A tryptophan, set in a loop beside a cluster of leucines, is the most distinctive residue of this site on a protein tyrosine phosphatase from Polynucleobacter. Nearby, the target also offers an exposed isoleucine and several lysines.

Target sequence: MYRILVICTANICRSPVGQVFLERFLQNQKVQVDSAGTLALNGNVADATMQELLTERGYSNITTHRSQALMPSLIQKYDLLLCMTDEHRNQVTKMSPIATGKVKLFGHWDQQAQVLDPIGGPRVEYESSVEQIEKLSKLWADKLIQLGVCA

The starting design, a helical minibinder of 83 residues: DYYYYDYYKYYGSKDPKIRRIIYLIYQFISSVRTEIIFAFAEAIDKAEKGGDPEEIEKIISKAAVAIEELMENFARELEEALA

Computed backbone of the complex, before any changes:
Amino acid sequence: MYRILVICTANICRSPVGQVFLERFLQNQKVQVDSAGTLALNGNVADATMQELLTERGYSNITTHRSQALMPSLIQKYDLLLCMTDEHRNQVTKMSPIATGKVKLFGHWDQQAQVLDPIGGPRVEYESSVEQIEKLSKLWADKLIQLGVCA
Amino acid sequence: DYYYYDYYKYYGSKDPKIRRIIYLIYQFISSVRTEIIFAFAEAIDKAEKGGDPEEIEKIISKAAVAIEELMENFARELEEALA
């Protein structure tokens, strides 16, 4: 079982969306996808706007998401950690320097693209974020399948 | 496979020092393997898109530097665990 952890700050907006898309694109693979936040509280639901957007696109499983805090003990359980931004990557590598080699950007295959926080912006910024995360999730899924790491 | 792998990760030894050492070895190997695999994937992508040899060499060199840093971190943490 190949284990992937998607990471943002609060684990309510960006990383749950990334988890949902990766789960979909890797649904026929031996993969477990989870998400966590560098400053998350446990037990919060996903952002309401993101729930609406994903449900409209047929991904109602976002509504079952509950946030969790990133901890060193959680990092050790995963084969690949995918961070929305360089700041998140730095926070994760500071928590566990020995794990740095398995920490990558969600945007790794798109010139290290940063997935910025849409919170506080208009709905169109949330929609753009969903489209970006979907694209990046597909790039990751295709690469992981091509490399056979989750067969 | 999964059962055997989980056994080594969690049940390899009841001695806390030995468990710490096994943990460090596993994390180091997992990190190095991941660096190599994705550096190769990136280099192959660049070559297929007509990237010049200098760009490909930079990708490999960056991965080599990252692996060297992992080795230094591993050696340091291993020394502390053995103390």

All structures and outcomes here come from computational prediction, and none has been tested experimentally. The binder meets the target mainly through helix 2, with help from helix 3. Mutations are always in the binder, and the contact partners named for them belong to the target. Each variant is made from, and compared with, the best design so far, called the template.

The first variant is A41L, at a helix 2 alanine that rests against the target's W109 and L147. It is predicted to bind much more weakly. Leucine reaches the same partners, while contacts shift elsewhere and the binder's L70 moves from the target's I98 to G101. The larger side chain may lack room here and push the binder out of position.

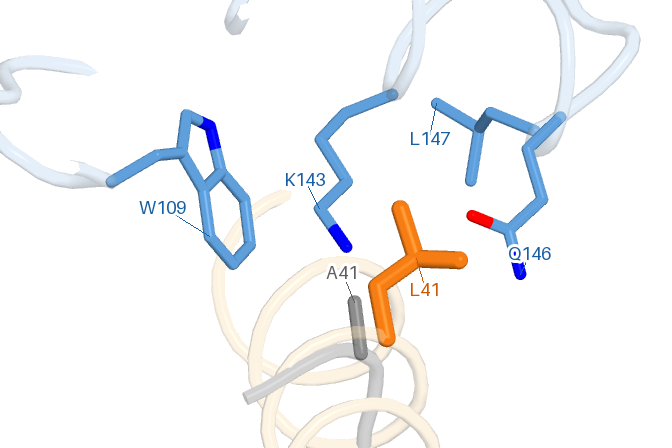
A41L near the target's W109, K143, Q146 and L147, with the old side chain gray, the new one orange and target residues blue. Only one of the repeated predictions is pictured each time, with dashes for its possible hydrogen bonds; only those that persist from model to model count as bonds in the text.

Y23W/E42Y changes two helix 2 residues: Y23 lies against the target's Q76, and E42 only grazes H108 and W109. The pair is predicted to diminish binding. W23 adds a hydrogen bond to Q76 and Y42 leans on W109, so the contacts alone do not explain the loss.

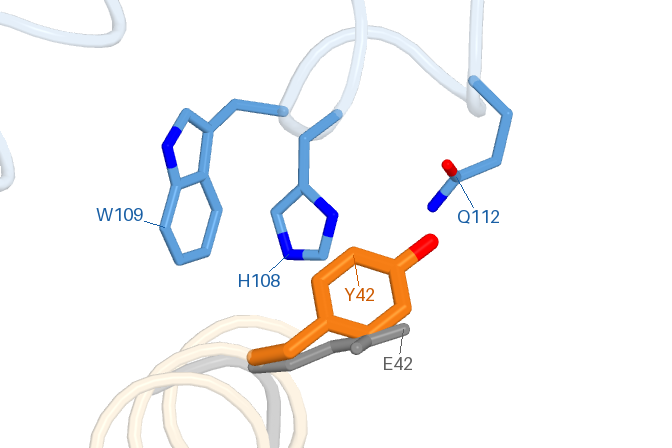
E42Y with the target's H108, W109 and Q112.

F38Y adds a hydroxyl to a helix 2 ring nestled among the target's L80, W109, W140, L144 and L147. This variant is expected to be a weaker binder. The tyrosine hydrogen bonds to the target's Y2 but loses W109. Plausibly, a longer and more polar side chain sits poorly in this greasy pocket.

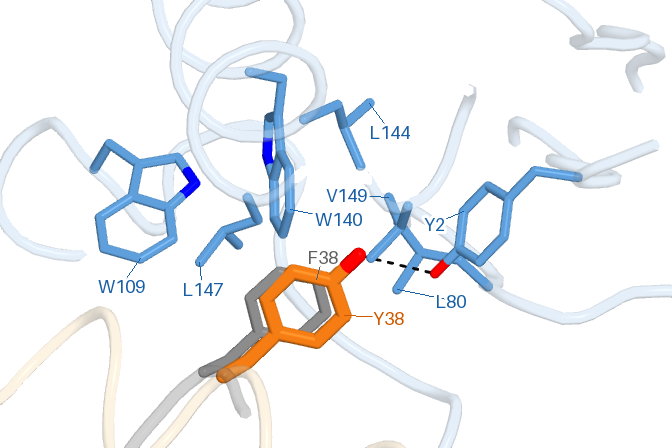
F38Y among the target's Y2, L80, W109, W140, L144 and L147.

E35D shortens a helix 2 glutamate that touches the target's G101 and forms a salt bridge with K104. The mutation is predicted to be tolerated, with no gain, and is not kept. Aspartate preserves both interactions, suggesting that either acid can reach the lysine.

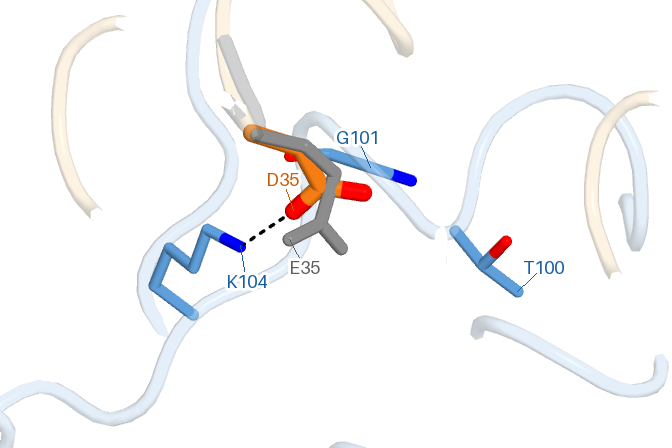
E35D beside the target's T100, G101 and K104.

In helix 1, Y7W replaces a tyrosine that has no lasting contact with the target. Predicted binding is essentially unchanged. The tryptophan also stays clear of the interface, which probably explains why.

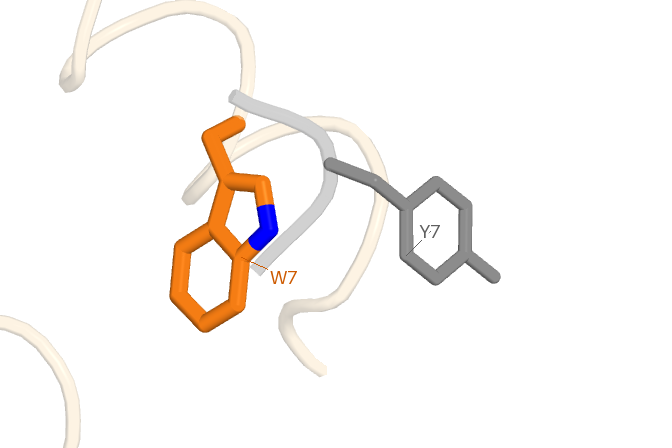
Y7W, with the old binder laid onto the new pose and no target residue close enough to draw.

Y2P alters the binder's own Y2, another helix 1 residue without a steady partner. It too is predicted to be tolerated, and the template stays. Proline makes no steady contact either, and its rigid backbone is usually easy to accommodate at the start of a helix.

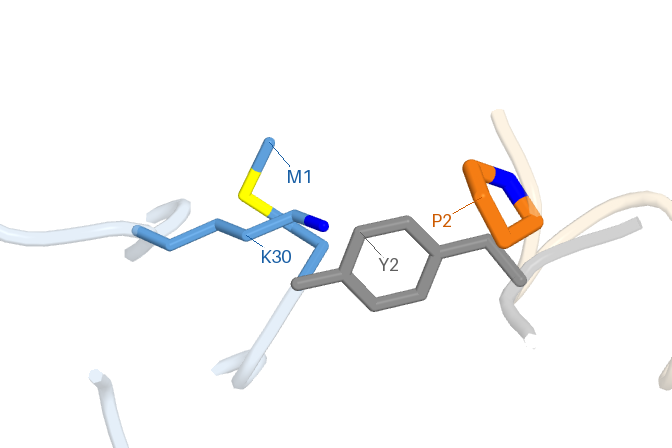
Y2P with the target's M1 and K30.

Y2I/I37Y combines a mutation at that same position with one in helix 2, where I37 touches the target's V149. The variant is predicted to be severely damaging. The model cannot place the binder reliably, so there are no new contacts to read. Since position 2 accepts proline, the bulky ring at 37 is the likelier cause, though it is not tested alone.

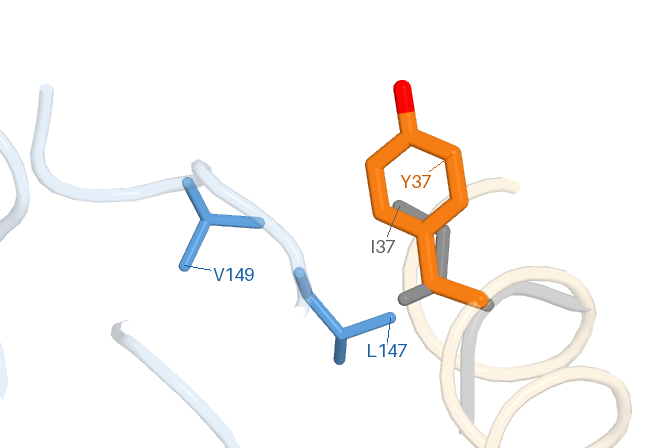
I37Y near the target's L147 and V149.

Y23I/E42P returns to the tyrosine on the target's Q76 and the glutamate at the fringe of H108 and W109. Much weaker binding is predicted. I23 still meets Q76 and P42 touches W109, but the binder's F38 loses L80 and its A41 loses L147. Proline lacks the backbone NH that a helix needs, so it may distort helix 2 beside the pocket.

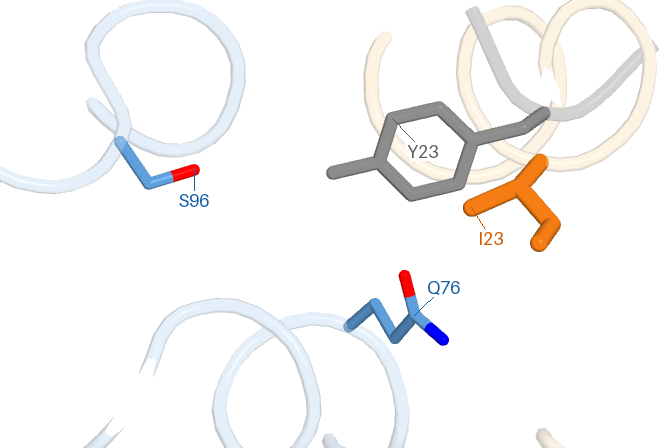
Y23I with the target's Q76 and S96.

S30Q/L70F enlarges a helix 2 serine that brushes the target's D79 and K102, and a helix 3 leucine that lies on I98. Together they are predicted to diminish binding. Q30 hydrogen bonds to D79 and F70 settles against T100 and G101, while the binder's F28 loses I98 and its E35 loses G101. Added bulk may shift the helices, but either mutation could be responsible.

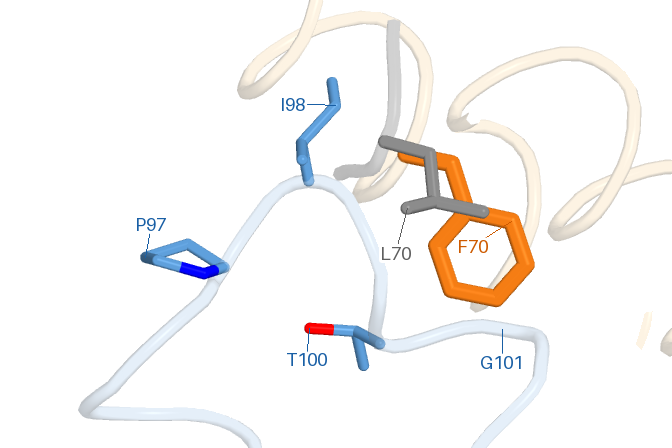
L70F by the target's P97, I98, T100 and G101.

Next comes Y23I alone, replacing the ring that lies against the target's Q76. It is predicted to bind more tightly and becomes the template. Isoleucine hardly reaches Q76, but the binder's L24 now contacts I98 and its N73 contacts P97. Removing the ring may let the binder settle onto this nonpolar patch. The result also points to E42P as the harmful half of the earlier pair.

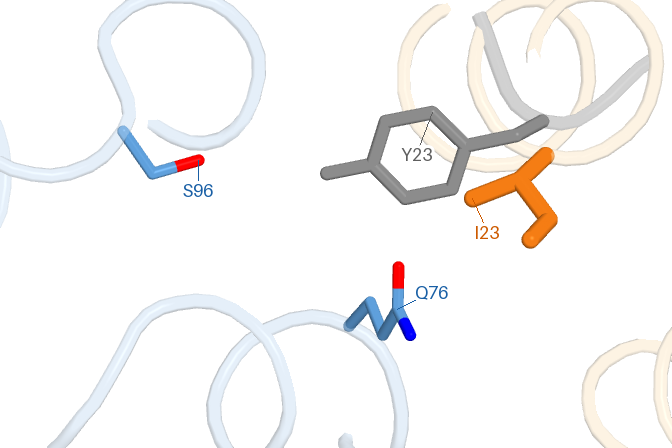
Y23I on its own, beside the target's Q76 and S96.

E35I/E42R replaces two acids, one paired with the target's K104 and the other at the edge of H108 and W109. This is expected to be a far weaker binder, and no dependable binding pose emerges. Isoleucine cannot form the salt bridge, and arginine reverses the charge at 42. Either could matter, and their effects cannot be separated.

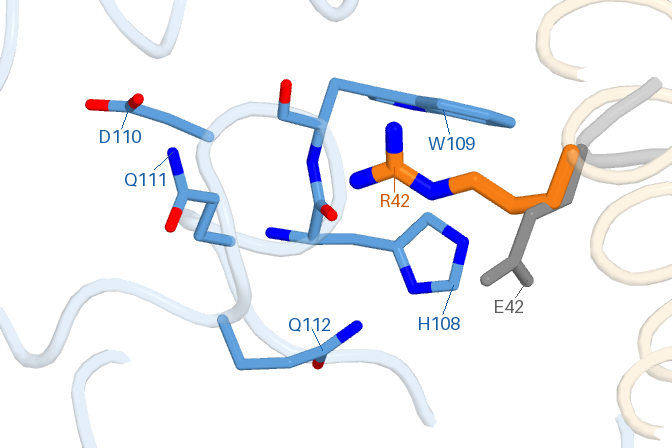
E42R near the target's H108, W109 and D110, with the variant laid onto the earlier design's pose.

A41L is now made on the Y23I template, where the alanine contacts the target's L147. The mutation is predicted to be strongly damaging. Leucine touches W109, K143 and L147, so a shortage of partners is not the problem. It may be competing for space with the binder's F38, one helical turn away, which also uses W109 and L147.

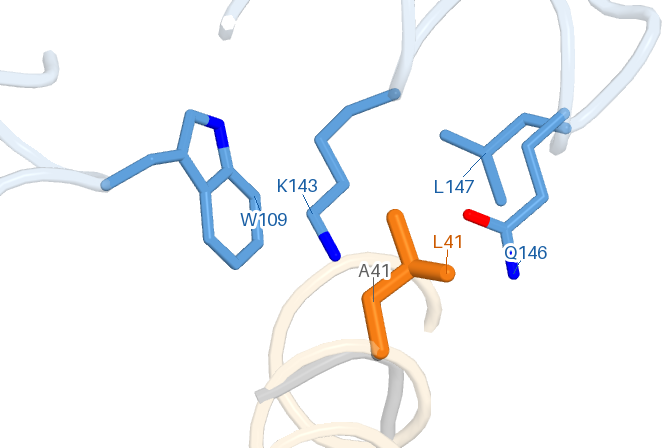
A41L on the Y23I template, with the target's W109, K143, Q146 and L147.

S31L/F38W changes the pocket phenylalanine along with a helix 2 serine that hydrogen bonds to the backbone of the target's I98 and G101. Predicted binding falls sharply, and the binder's placement becomes uncertain. Leucine has no hydroxyl for those bonds, and tryptophan may overfill the pocket. Both explanations are plausible, and neither is isolated.

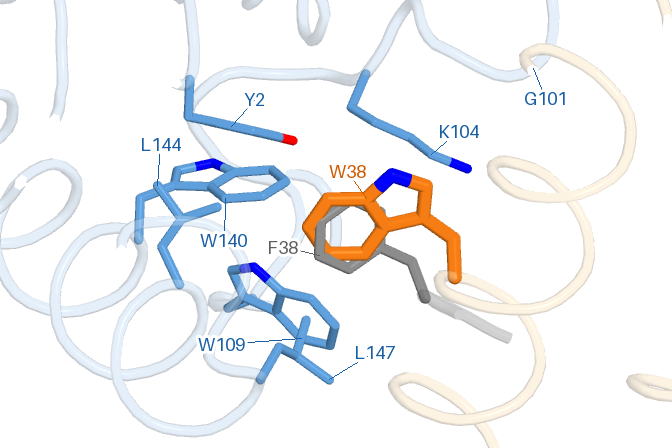
F38W among the target's W109, W140, L144 and L147.

P16E/F38I replaces a proline early in helix 2, which has no steady target contact, and the ring that touches the target's L80, W109, W140, L144 and L147. The pair is predicted to be advantageous and joins Y23I in the template. E16 remains away from the target. I38 contacts H108, W109 and W140, while the binder's E42 now hydrogen bonds to H108 and both it and A41 meet W109. A smaller nonpolar residue may let helix 2 sit closer to this loop, although a contribution from P16E cannot be excluded.

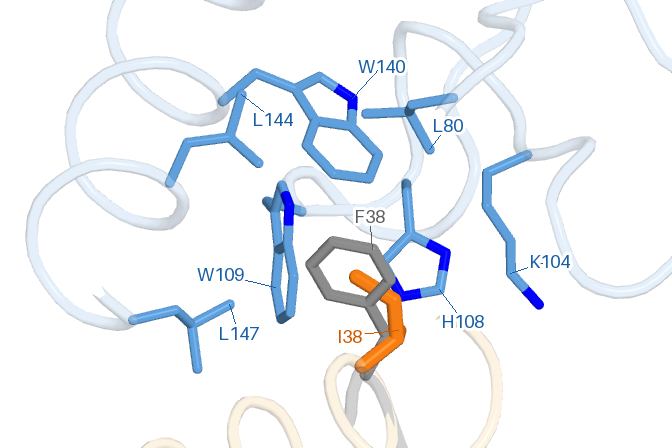
F38I with the target's L80, H108, W109, W140, L144 and L147.

On this template, A41L replaces an alanine touching the target's W109 and L147. This time it is predicted to be tolerated, with no clear gain, so the template is unchanged. Leucine again contacts W109, K143 and L147. The disappearance of the penalty fits the idea that isoleucine at 38 leaves room that phenylalanine does not.

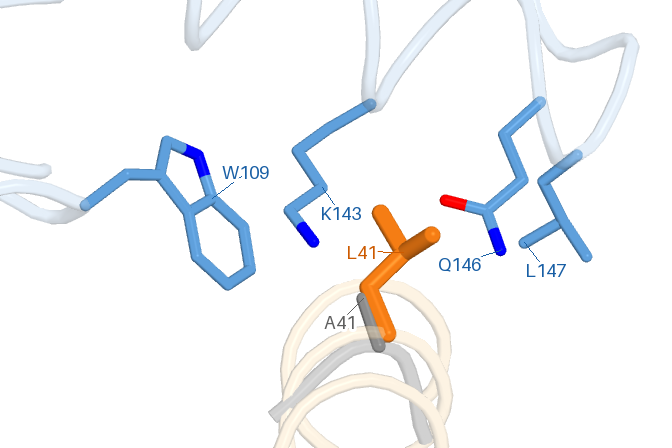
A41L on the template containing I38, near the target's W109, K143, Q146 and L147.

L70S puts a small polar residue in helix 3, where leucine now rests on the target's G101. The variant is predicted to bind more weakly. Serine scarcely reaches G101, and the binder's S31 loses a hydrogen bond to the backbone of A99. Leucine probably fills a space that helps steady the neighboring contacts.

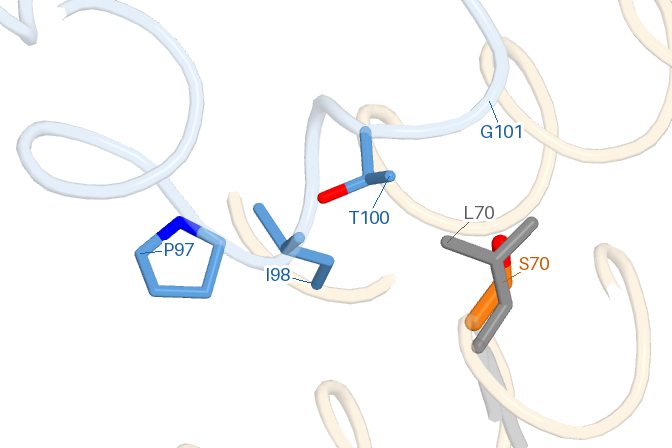
L70S by the target's P97, I98, T100 and G101.

T34Y/E77F introduces two rings. In helix 2, T34 hydrogen bonds to the backbone of the target's D79 and touches G101 and K102, while E77 in helix 3 skims P97 and I98. The combination is predicted to diminish binding greatly. Y34 spreads across D79, L80, K102 and V149 without the backbone bond, and F77 contacts P97 and I98. Losing a snug polar fit at 34 may outweigh the added contact, though E77F could share the blame.

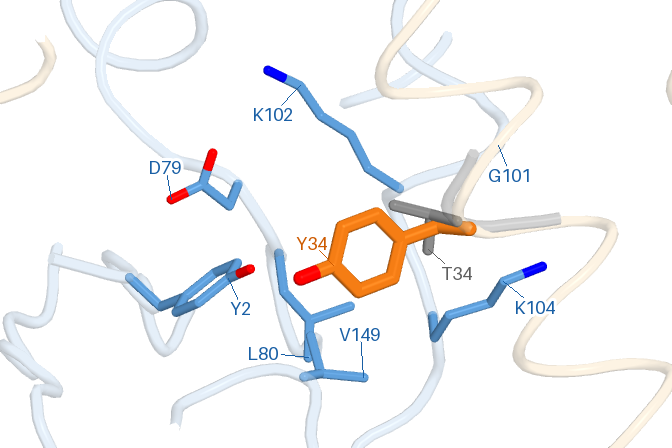
T34Y among the target's D79, L80, G101, K102 and V149.

A41L/N73I pairs the mutation beside the target's W109 and L147 with one in helix 3, where N73 lightly touches P97 and I98. It is predicted to boost binding, and both mutations enter the template. L41 contacts W109, K143, Q146 and L147, and I73 lies against P97 and I98. Because A41L alone is neutral on the same background, the gain likely comes from N73I covering this nonpolar patch, alone or in concert with L41.

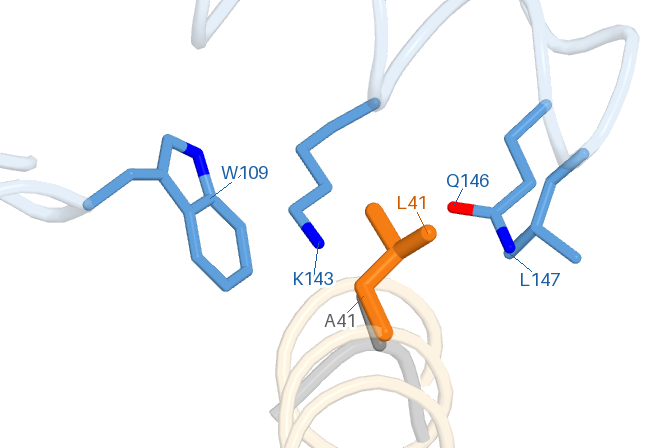
A41L, made together with N73I, beside the target's W109, K143, Q146 and L147.

S30T adds a methyl group to the serine at the margin of the target's Y78, D79 and K102. Predicted binding stays about the same, and the mutation is not adopted. T30 hydrogen bonds to K102 while the binder's S31 loses its bond to the backbone of G101, perhaps an even trade.

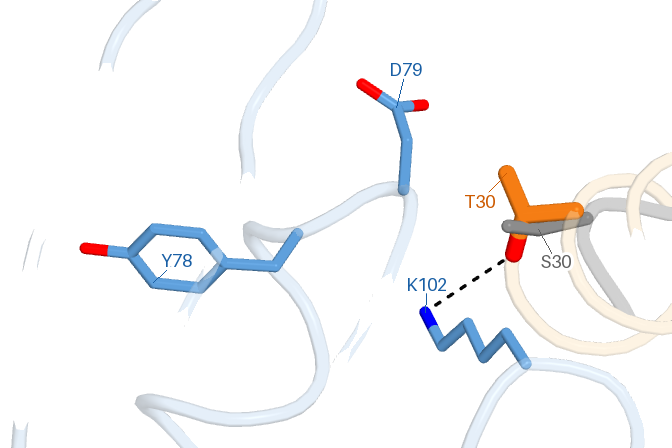
S30T near the target's Y78, D79 and K102.

The best design overall carries P16E/Y23I/F38I/A41L/N73I. It has a confidently modelled interface and is predicted to bind far more tightly than the starting design.

Its sequence is: DYYYYDYYKYYGSKDEKIRRIIILIYQFISSVRTEIIIAFLEAIDKAEKGGDPEEIEKIISKAAVAIEELMEIFARELEEALA

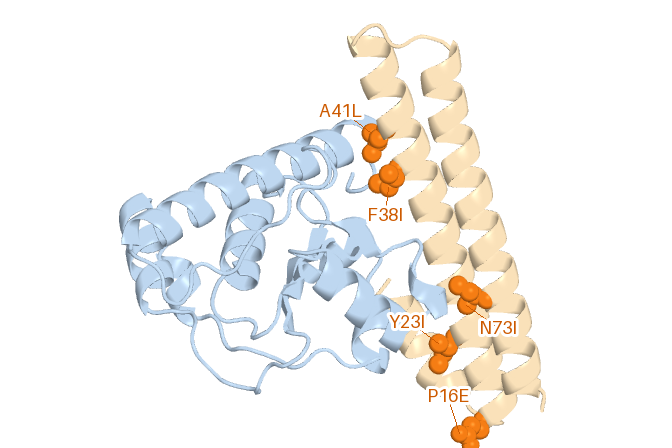
The final complex, with the target pale blue, the binder pale orange and side chains that differ from the start as orange spheres.

For this target, the predictions favor a binder that covers two nonpolar patches with moderately sized side chains. Around the target's W109, W140 and L147, they favor isoleucine at binder position 38, with alanine or leucine at 41, and leucine only once 38 is small. Around the target's P97 and I98, the binder's L24, F28, I73 and F74 supply nonpolar cover, with leucine at 70 on nearby G101 and isoleucine preferred to tyrosine at 23.

The polar contacts appear worth preserving. The binder's small S31 and T34 bond to the target's backbone, Q27 bonds to K102, an acid at 35 pairs with K104, E42 bonds to H108, and D45 pairs with K143. The predictions disfavor tyrosine at 38, serine at 70 and L41 alongside F38. With less certainty, since these come from paired mutations, they also disfavor proline at 42, bulky residues at 31, 34 and 37, tryptophan at 38, and replacing the acids at 35 and 42 together.